Mutating a minibinder against an Oryza ubiquitin-like protease family profile domain-containing protein

Target sequence: MKKPVAYLNPCRISKPNHTYTLDEKKLPEHIKAMSSEERKAYVAQRHHEKVLDVATYVAIALESTQDKECVYAPYAFDDHWIVFLLYPKYNEVIVLDSLDKDSNTYQEFLRILDLAFKRYYQRGGQRKNSRERIFVRNKWPCHKQPVGTVLCGYYYCEFLRVNGKYCANYDELPKFPI

Starting binder sequence: NNSFSKEERIERKRLMIRADIEQIEYYLKQIEKEGDDSEEAEYYREQIKFLIENIEFLRKRIKKLQ

The two are predicted to dock like this:
Amino acid sequence: MKKPVAYLNPCRISKPNHTYTLDEKKLPEHIKAMSSEERKAYVAQRHHEKVLDVATYVAIALESTQDKECVYAPYAFDDHWIVFLLYPKYNEVIVLDSLDKDSNTYQEFLRILDLAFKRYYQRGGQRKNSRERIFVRNKWPCHKQPVGTVLCGYYYCEFLRVNGKYCANYDELPKFPI
Amino acid sequence: NNSFSKEERIERKRLMIRADIEQIEYYLKQIEKEGDDSEEAEYYREQIKFLIENIEFLRKRIKKLQ
């Protein structure tokens, strides 16, 4: 069966993949010896390294999927899923969030995507415009789940079922019923 | 296969324009939150410029289809 879009692996891009925190109750020995300022710097450096690792994964995945205009990025954080539609040729990202969460909750991932797109272009990736930063649309109409439900996995699967048909070609981007 | 009629192509472009307008309104609110001099406000202004250009492009395409 021919797939209309490419996919990122959700397990490689989720929020734990690009965040780092210390468990105060299980500190490693070399961390126990650090001052408060040294711990802050250590956490920031480890966090930054994880951000770069995810950006590198995304850039490599974009290189291997150049035959598709759209790349699906299912993104998990907390107990919710969001789908990002990546259009590398257009330096554009569309955010499909069934709960309309505030963009601050995924702002770091958007920065990761911007870095990944830049790396992809630096390595010869195709693009049709010269925008310096990714163009983000997070006010795209999509199917919304009822407030208070635990069915976000169902809406995630429905996003993939419906959007895959219509999102494969940038010029055919539809408005979905609300 | 999605072969759209002329009227459907026009309606999809109009919906896209509405989405772009809503996106501009969102970014203007973010500029108020971050302050005019912030790095984030500069990014949002750049995105607003692209949205305005896209709206103008879509309006021209609709005229050609009519």
């Amino acid at each position: 069966m021919k797939k209309p879009v490419a996919y990122l692996n959700p397990c490689r891009i989720s929020k734990p993949n690009h965040t780092y925190t210390l468990d105060e109750k299980k500190l490693p020995e070399h961390i126990k010896a650090m001052s408060s300022e040294e711990r802050k710097a250590y956490v920031a450096q480890r966090h930054h390294e994880k951000v770069l690792d995810v950006a590198t994964y995304v850039a490599i995945a974009l290189e291997s999927t150049q035959d598709k205009e759209c790349v699906y990025a299912p993104y998990a954080f907390d107990d919710h899923w969001i789908v990002f539609l990546l259009y590398p040729k257009y330096n554009e990202v569309i955010v499909l969030d069934s709960l309309d969460k505030d963009s601050n909750t995924y702002q770091e991932f958007l920065r990761i995507l911007d870095l990944a797109f830049k790396r992809y272009y630096q390595r010869g990736g195709q693009r049709k415009n010269s925008r310096e930063r990714i163009f983000v649309r997070n006010k795209w109409p999509c199917h919304k789940q009822p407030v208070g439900t635990v069915l976000c996995g169902y809406y995630y699967c429905e996003f993939l079922r419906v959007n895959g048909k219509y999102c494969a070609n940038y010029d055919e981007l539809p408005k979905f019923p609300i | 296969n999605n072969s759209f009629s002329k009227e459907e192509r026009i309606e999809r472009k109009r919906l896209m324009i509405r989405a772009d307008i809503e996106q501009i309104e969102y970014y203007l609110k973010q500029i108020e939150k971050e302050g005019d001099d912030s790095e984030e406000a500069e990014y949002y202004r750049e995105q607003i410029k692209f949205l305005i250009e896209n709206i103008e492009f879509l309006r021209k395409r609709i005229k050609k289809l009519q």

All structures and outcomes here are computed predictions, not laboratory measurements.

1. Is the binder mutant Gln30→Glu worth synthesizing for tighter binding? Gln30, in helix 1, has no assignable contacts because the starting design cannot be placed reliably on the target. Probably not: predicted binding looks unchanged. The placement stays uncertain with the added negative charge, and the starting design remains the parent, the best design so far.

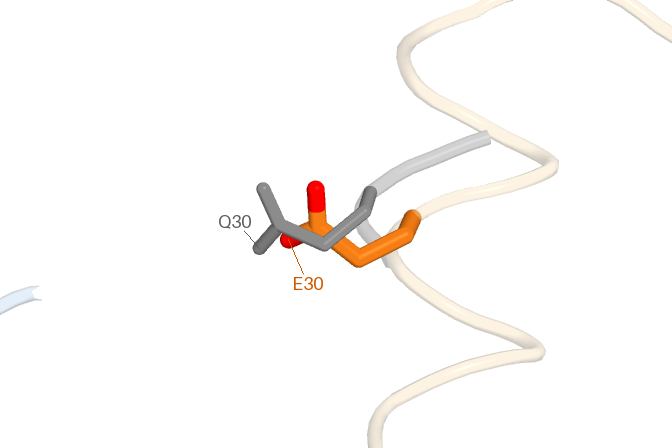
Gln30→Glu, with the old side chain gray and the new one orange; target residues, blue in these close-ups, are too distant to appear here. These views use one predicted model apiece and draw its polar contacts as dashes; a bond that most other predictions lack is treated as absent in the text.

2. A colleague expects Met16→Trp/Asp20→Trp to bind more poorly than the parent; is that so? Neither helix 1 residue has a known partner. Yes, the prediction agrees. Two large aromatic side chains still give no dependable pose, so contacts cannot explain the decline.

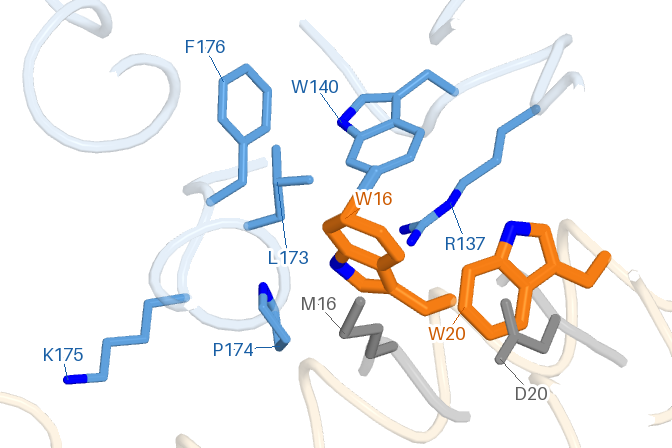
Met16→Trp/Asp20→Trp, with target Arg137, Trp140 and Leu173 through Phe176.

3. Is Asp20→Ser/Tyr43→Met predicted to improve on the parent? Asp20 is in helix 1 and Tyr43 in helix 2, both without established contacts. No, it is a step backward. The mutant gives up a charge and an aromatic ring, but its position is too uncertain to show which matters.

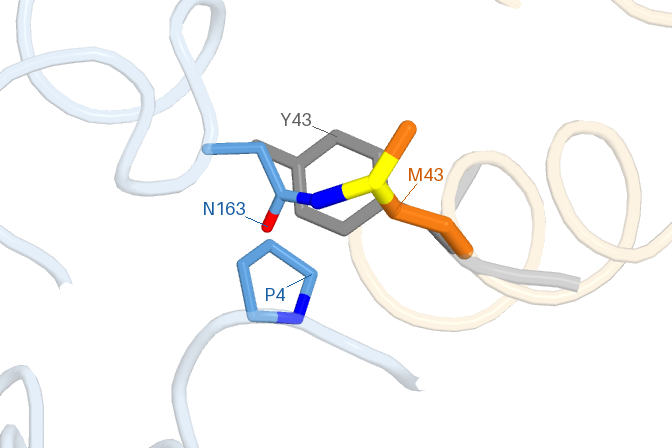
Tyr43→Met, with the old binder overlaid on the new pose, near target Pro4 and Asn163.

4. In what direction, if any, does Arg12→His move binding? Arg12, in helix 1, has no defined partner. Predicted binding stays put. The shorter, mostly neutral histidine leaves the binding mode unresolved.

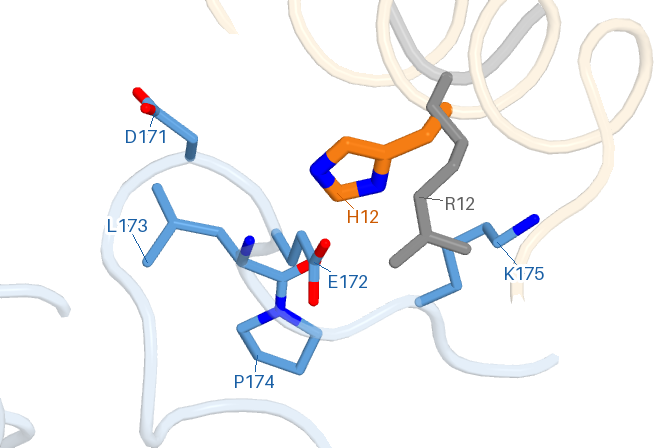
Arg12→His, with target Asp171 through Lys175.

5. Does Gln23→Val impair binding? The contacts of Gln23, also in helix 1, are unknown. No, predicted binding is left as it was. Trading a polar amide for a small hydrophobic group yields no trustworthy pose either.

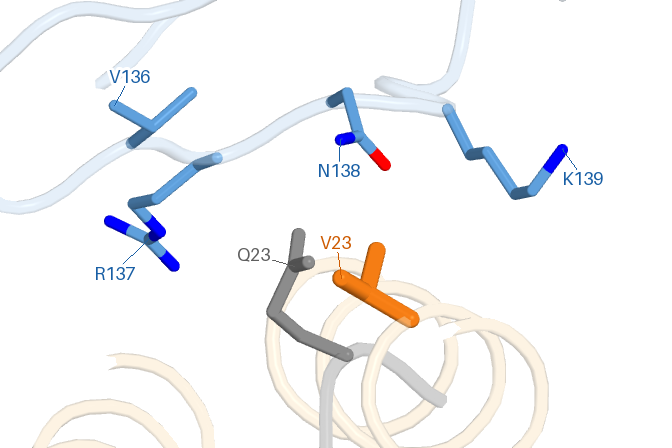
Gln23→Val, with target Val136 through Lys139.

6. Is binding preserved in Tyr43→Trp/Phe50→Tyr? Both aromatics lie in helix 2, with no assignable contacts. It is predicted to be preserved and greatly improved, and a defined pose emerges. Trp43 nestles among target Gln107, Leu110, Arg111, Asp114, Arg133 and Ile134. Tyr50 lies against target Arg131, Arg133 and Phe135 and hydrogen-bonds to the backbone of Glu132 and Arg133. The broad indole probably fills more surface while the new hydroxyl adds a polar anchor, though their shares cannot be separated. This mutant becomes the parent.

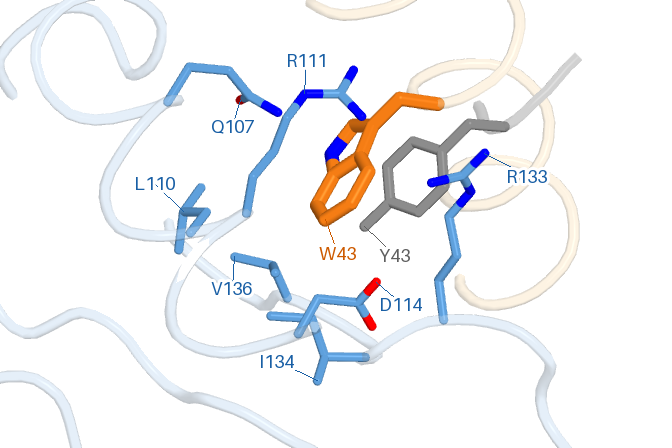
Tyr43→Trp, with target Gln107, Leu110, Arg111, Asp114, Arg133, Ile134 and Val136.

7. Is Arg12→His/Trp43→Met worth making? In the parent, Arg12 touches target Ile178, and Trp43 spans the patch between target Leu110 and Ile134. No, it is predicted to bind far worse. His12 reaches target Leu173 through Lys175, with a backbone hydrogen bond to Leu173, but Met43 keeps only target Arg133. Losing the indole is the likelier cause, although both mutations could contribute.

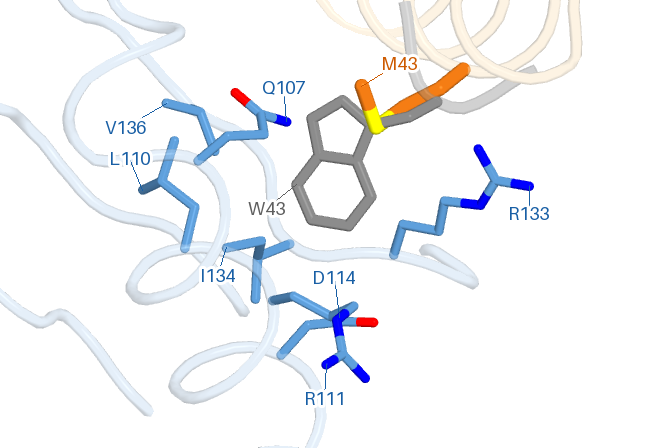
Trp43→Met, with target residues including Leu110, Arg111, Arg133 and Ile134.

8. Would a colleague be right that Gln47→Ala/Glu53→Thr weakens binding? In helix 2, Gln47 hydrogen-bonds to the backbone of target Ile134 and Val136, while Glu53 has no lasting contact. Yes, predicted binding is far weaker. Ala47 merely touches target Phe135, Thr53 finds no steady partner, and the binder shifts, parting Trp43 from target Leu110. The glutamine amide probably holds the helix in register with the target strand, though threonine, a poor helix former, may also hurt.

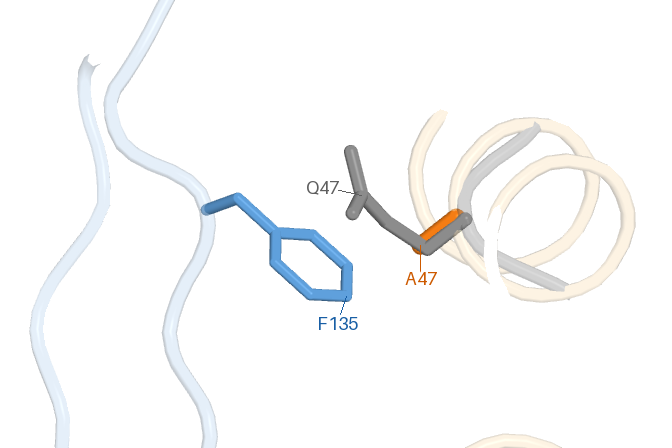
Gln47→Ala, with the old binder overlaid on the new pose, beside target Phe135.

9. Is Trp43→Leu a predicted improvement? Trp43 bridges the target helix bearing Leu110 and the loop bearing Arg133. No, it is a large step backward. Like methionine, leucine retains only target Arg133. This lone mutation shows that position 43 matters in itself, and suggests that hydrophobicity is not enough without the reach of the indole.

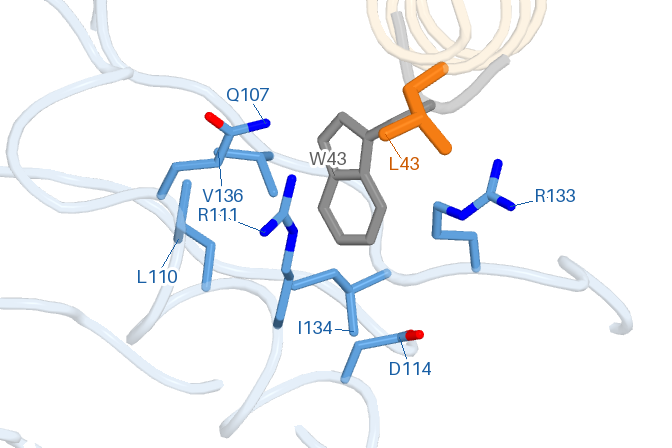
Trp43→Leu, with target residues including Leu110, Arg111, Arg133 and Ile134.

10. Which way, if at all, does Asn2→Ile/Tyr50→Lys move binding? Asn2, in the opening loop, grazes target Lys175; Tyr50 rests on target Arg131, Arg133 and Phe135. Sharply downward, by prediction, and the binder can no longer be placed reliably. Lysine removes the ring and brings positive charge to an arginine-rich site, a more plausible cause than the peripheral mutation.

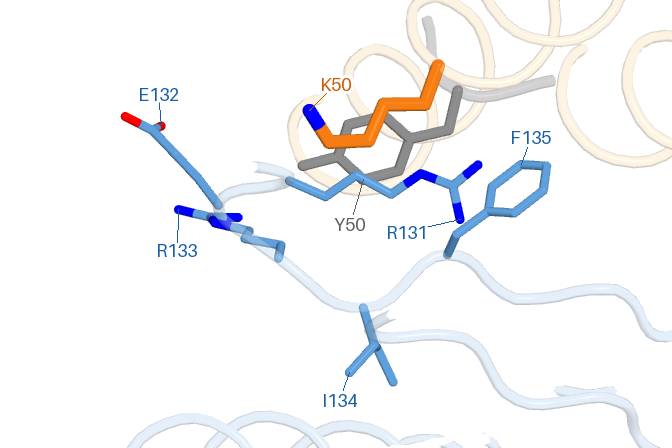
Tyr50→Lys, with target Arg131 through Phe135.

11. Does Ala19→Arg/Tyr50→His impair binding? Ala19, in helix 1, touches target Lys139, and Tyr50 bonds to the backbone of target Glu132 and Arg133. Yes, predicted binding is badly impaired. Arg19 bonds to the backbone of target Lys139 and touches Pro141, but binder Glu22 and Gln23 lose contacts. His50 keeps the backbone bond to target Arg133, yet loses its packing there and the bond to Glu132. Histidine may be too short, arginine too bulky, or both.

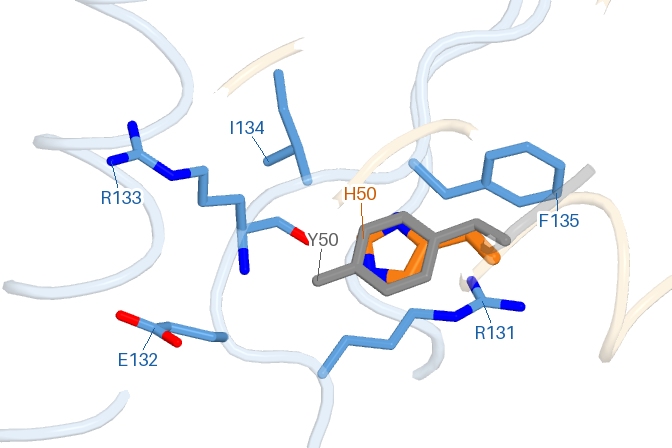
Tyr50→His, with target Arg131 through Phe135.

12. Does Phe4→Ser/Leu15→Met preserve binding? Phe4, in the opening loop, leans on target Lys175, and Leu15, in helix 1, on target Ile178. No, predicted binding is reduced. Neither replacement holds a steady contact, and binder Glu46 loses its salt bridge to target Arg133. Reduced hydrophobic contact with the target's tail may contribute, but neither mutation can be singled out.

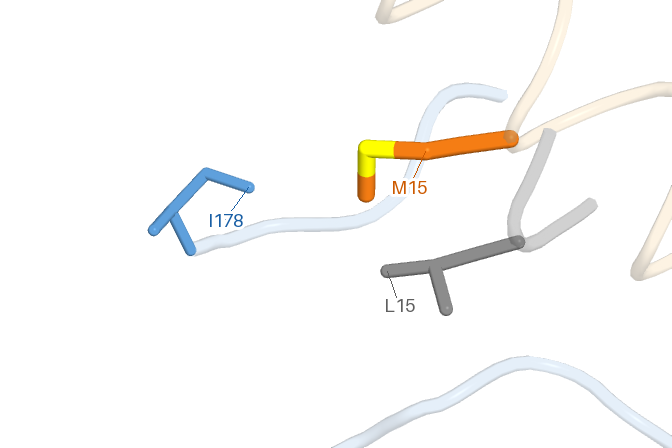
Leu15→Met, with target Ile178.

13. Is Tyr50→Arg/Glu53→Pro worth synthesizing? Tyr50 grips the target loop around Arg133, whereas Glu53 has no regular partner. No, it is expected to bind far worse, and the pose becomes uncertain. Arginine probably repels the target's arginines, and proline may disrupt helix 2; either could suffice.

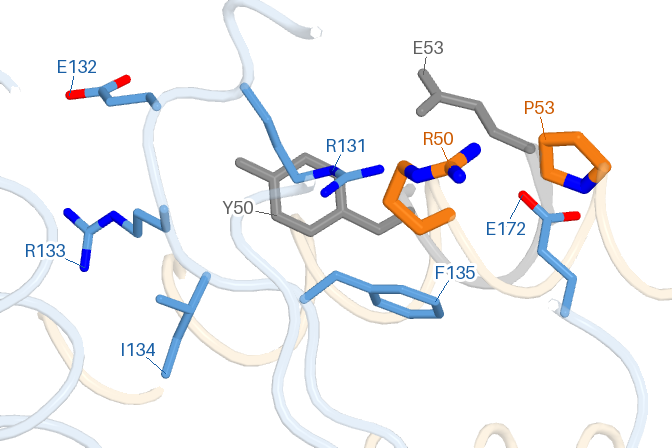
Tyr50→Arg/Glu53→Pro, with target Arg131 through Phe135 and Glu172.

14. Is a colleague correct to think Leu51→Ile binds more poorly? Leu51, in helix 2, sits against target Phe135. Yes, and the predicted loss is large. Ile51 still touches that ring, but helix 1 rearranges its hydrogen bonds and Trp43 loses target Leu110. Branching nearer the backbone may nudge the helices out of fit, although these contacts only partly explain so big a drop.

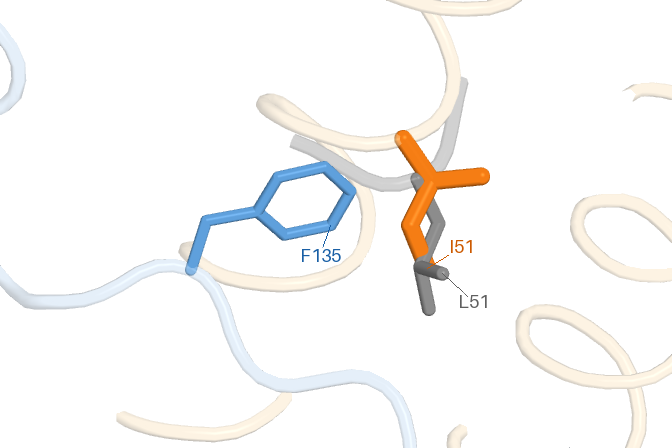
Leu51→Ile, with target Phe135.

15. Is Glu53→Gln predicted to be an improvement? Glu53 makes no persistent contact with the target. No, the two are roughly equal. Gln53 also stays free, suggesting that this charge is dispensable. A new hydrogen bond from binder Tyr44 to target Asn104 brings no evident benefit.

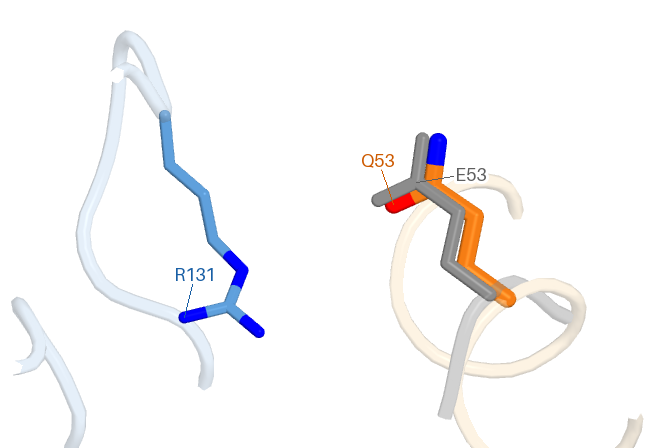
Glu53→Gln, with target Arg131.

16. In what direction, if any, does Asn54→Asp move binding? Asn54, in helix 2, lies against target Phe135. Predicted binding moves upward. Asp54 keeps that contact and adds a salt bridge to target Arg137. Because the shape hardly changes, the complementary charge is the likely reason. This mutant becomes the parent.

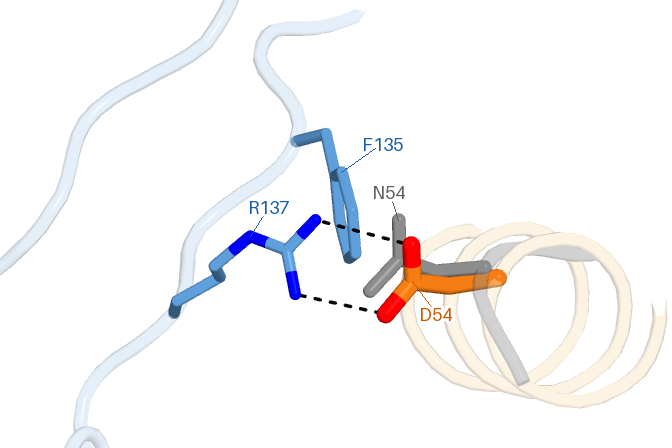
Asn54→Asp, with target Phe135 and Arg137.

17. Does Phe4→Tyr/Leu15→Ala impair binding? In this parent, Phe4 touches target Lys175, and Leu15 has no steady partner. No, predicted binding is left intact. Tyr4 only brushes target Pro174 and Ala15 stays free, so this edge of the interface seems to tolerate some change.

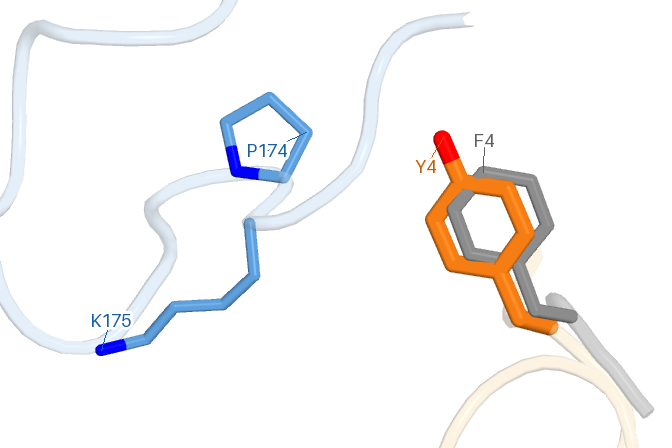
Phe4→Tyr, with target Pro174 and Lys175.

18. Is binding preserved in Gln30→Leu? Gln30 just grazes target Asn104. Yes, it is predicted to be essentially preserved. Leu30 only skims target Asp102 and Ser103, probably too lightly for its hydrophobicity to matter. The parent is kept.

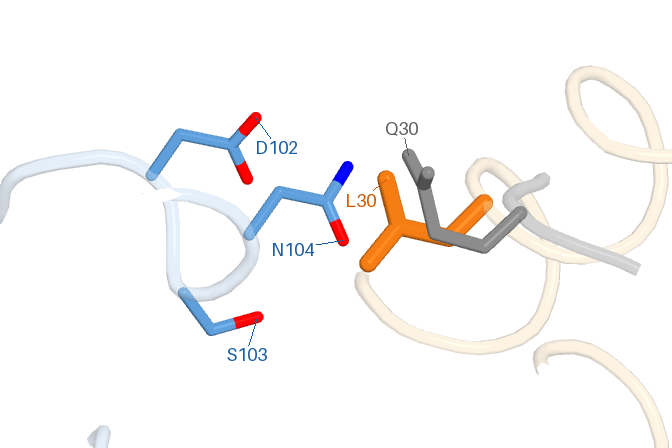
Gln30→Leu, with target Asp102, Ser103 and Asn104.

The best design overall carries Tyr43→Trp/Phe50→Tyr/Asn54→Asp. It has a confidently modelled interface and is predicted to bind far better than the start.

Final binder sequence: NNSFSKEERIERKRLMIRADIEQIEYYLKQIEKEGDDSEEAEWYREQIKYLIEDIEFLRKRIKKLQ

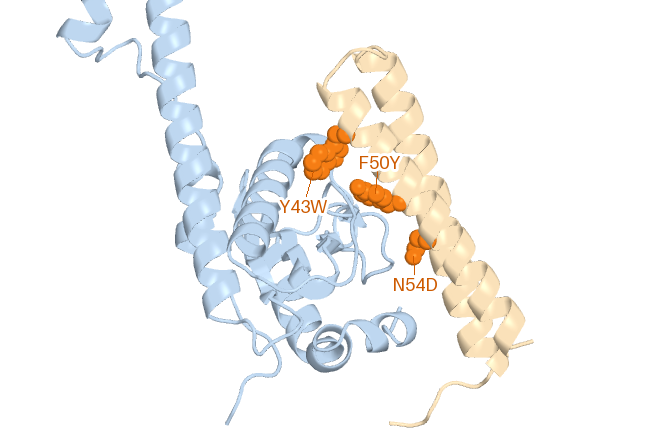
The final complex, with the target pale blue, the binder pale orange and side chains that differ from the start as orange spheres.

The predictions favor a binder whose helix 2 follows the target from Arg131 to Arg137. They favor tryptophan at 43, broad enough to reach both target Leu110 and Ile134, and tyrosine at 50, combining ring packing with backbone hydrogen bonds. Between these, Gln47 offers an amide to the target backbone. Leucine at 51 suits target Phe135, and aspartate at 54 complements target Arg137.

Other contacts in the final model support this core, though their individual value is not established. Binder Glu42 and Glu46 pair with target Arg133, and Asp20 with target Arg137. Binder Gln23 bonds to the backbone of target Val136 and Asn138, Tyr26 bonds to target Asp102 and Ser103, and Met16 touches target Trp140.

The predictions argue against leucine at 43 and isoleucine at 51. Less directly, since these came in paired mutations, they disfavor methionine at 43, alanine at 47, and histidine or a positive side chain at 50. Positions 30 and 53 look more forgiving, though proline within the helix is best avoided.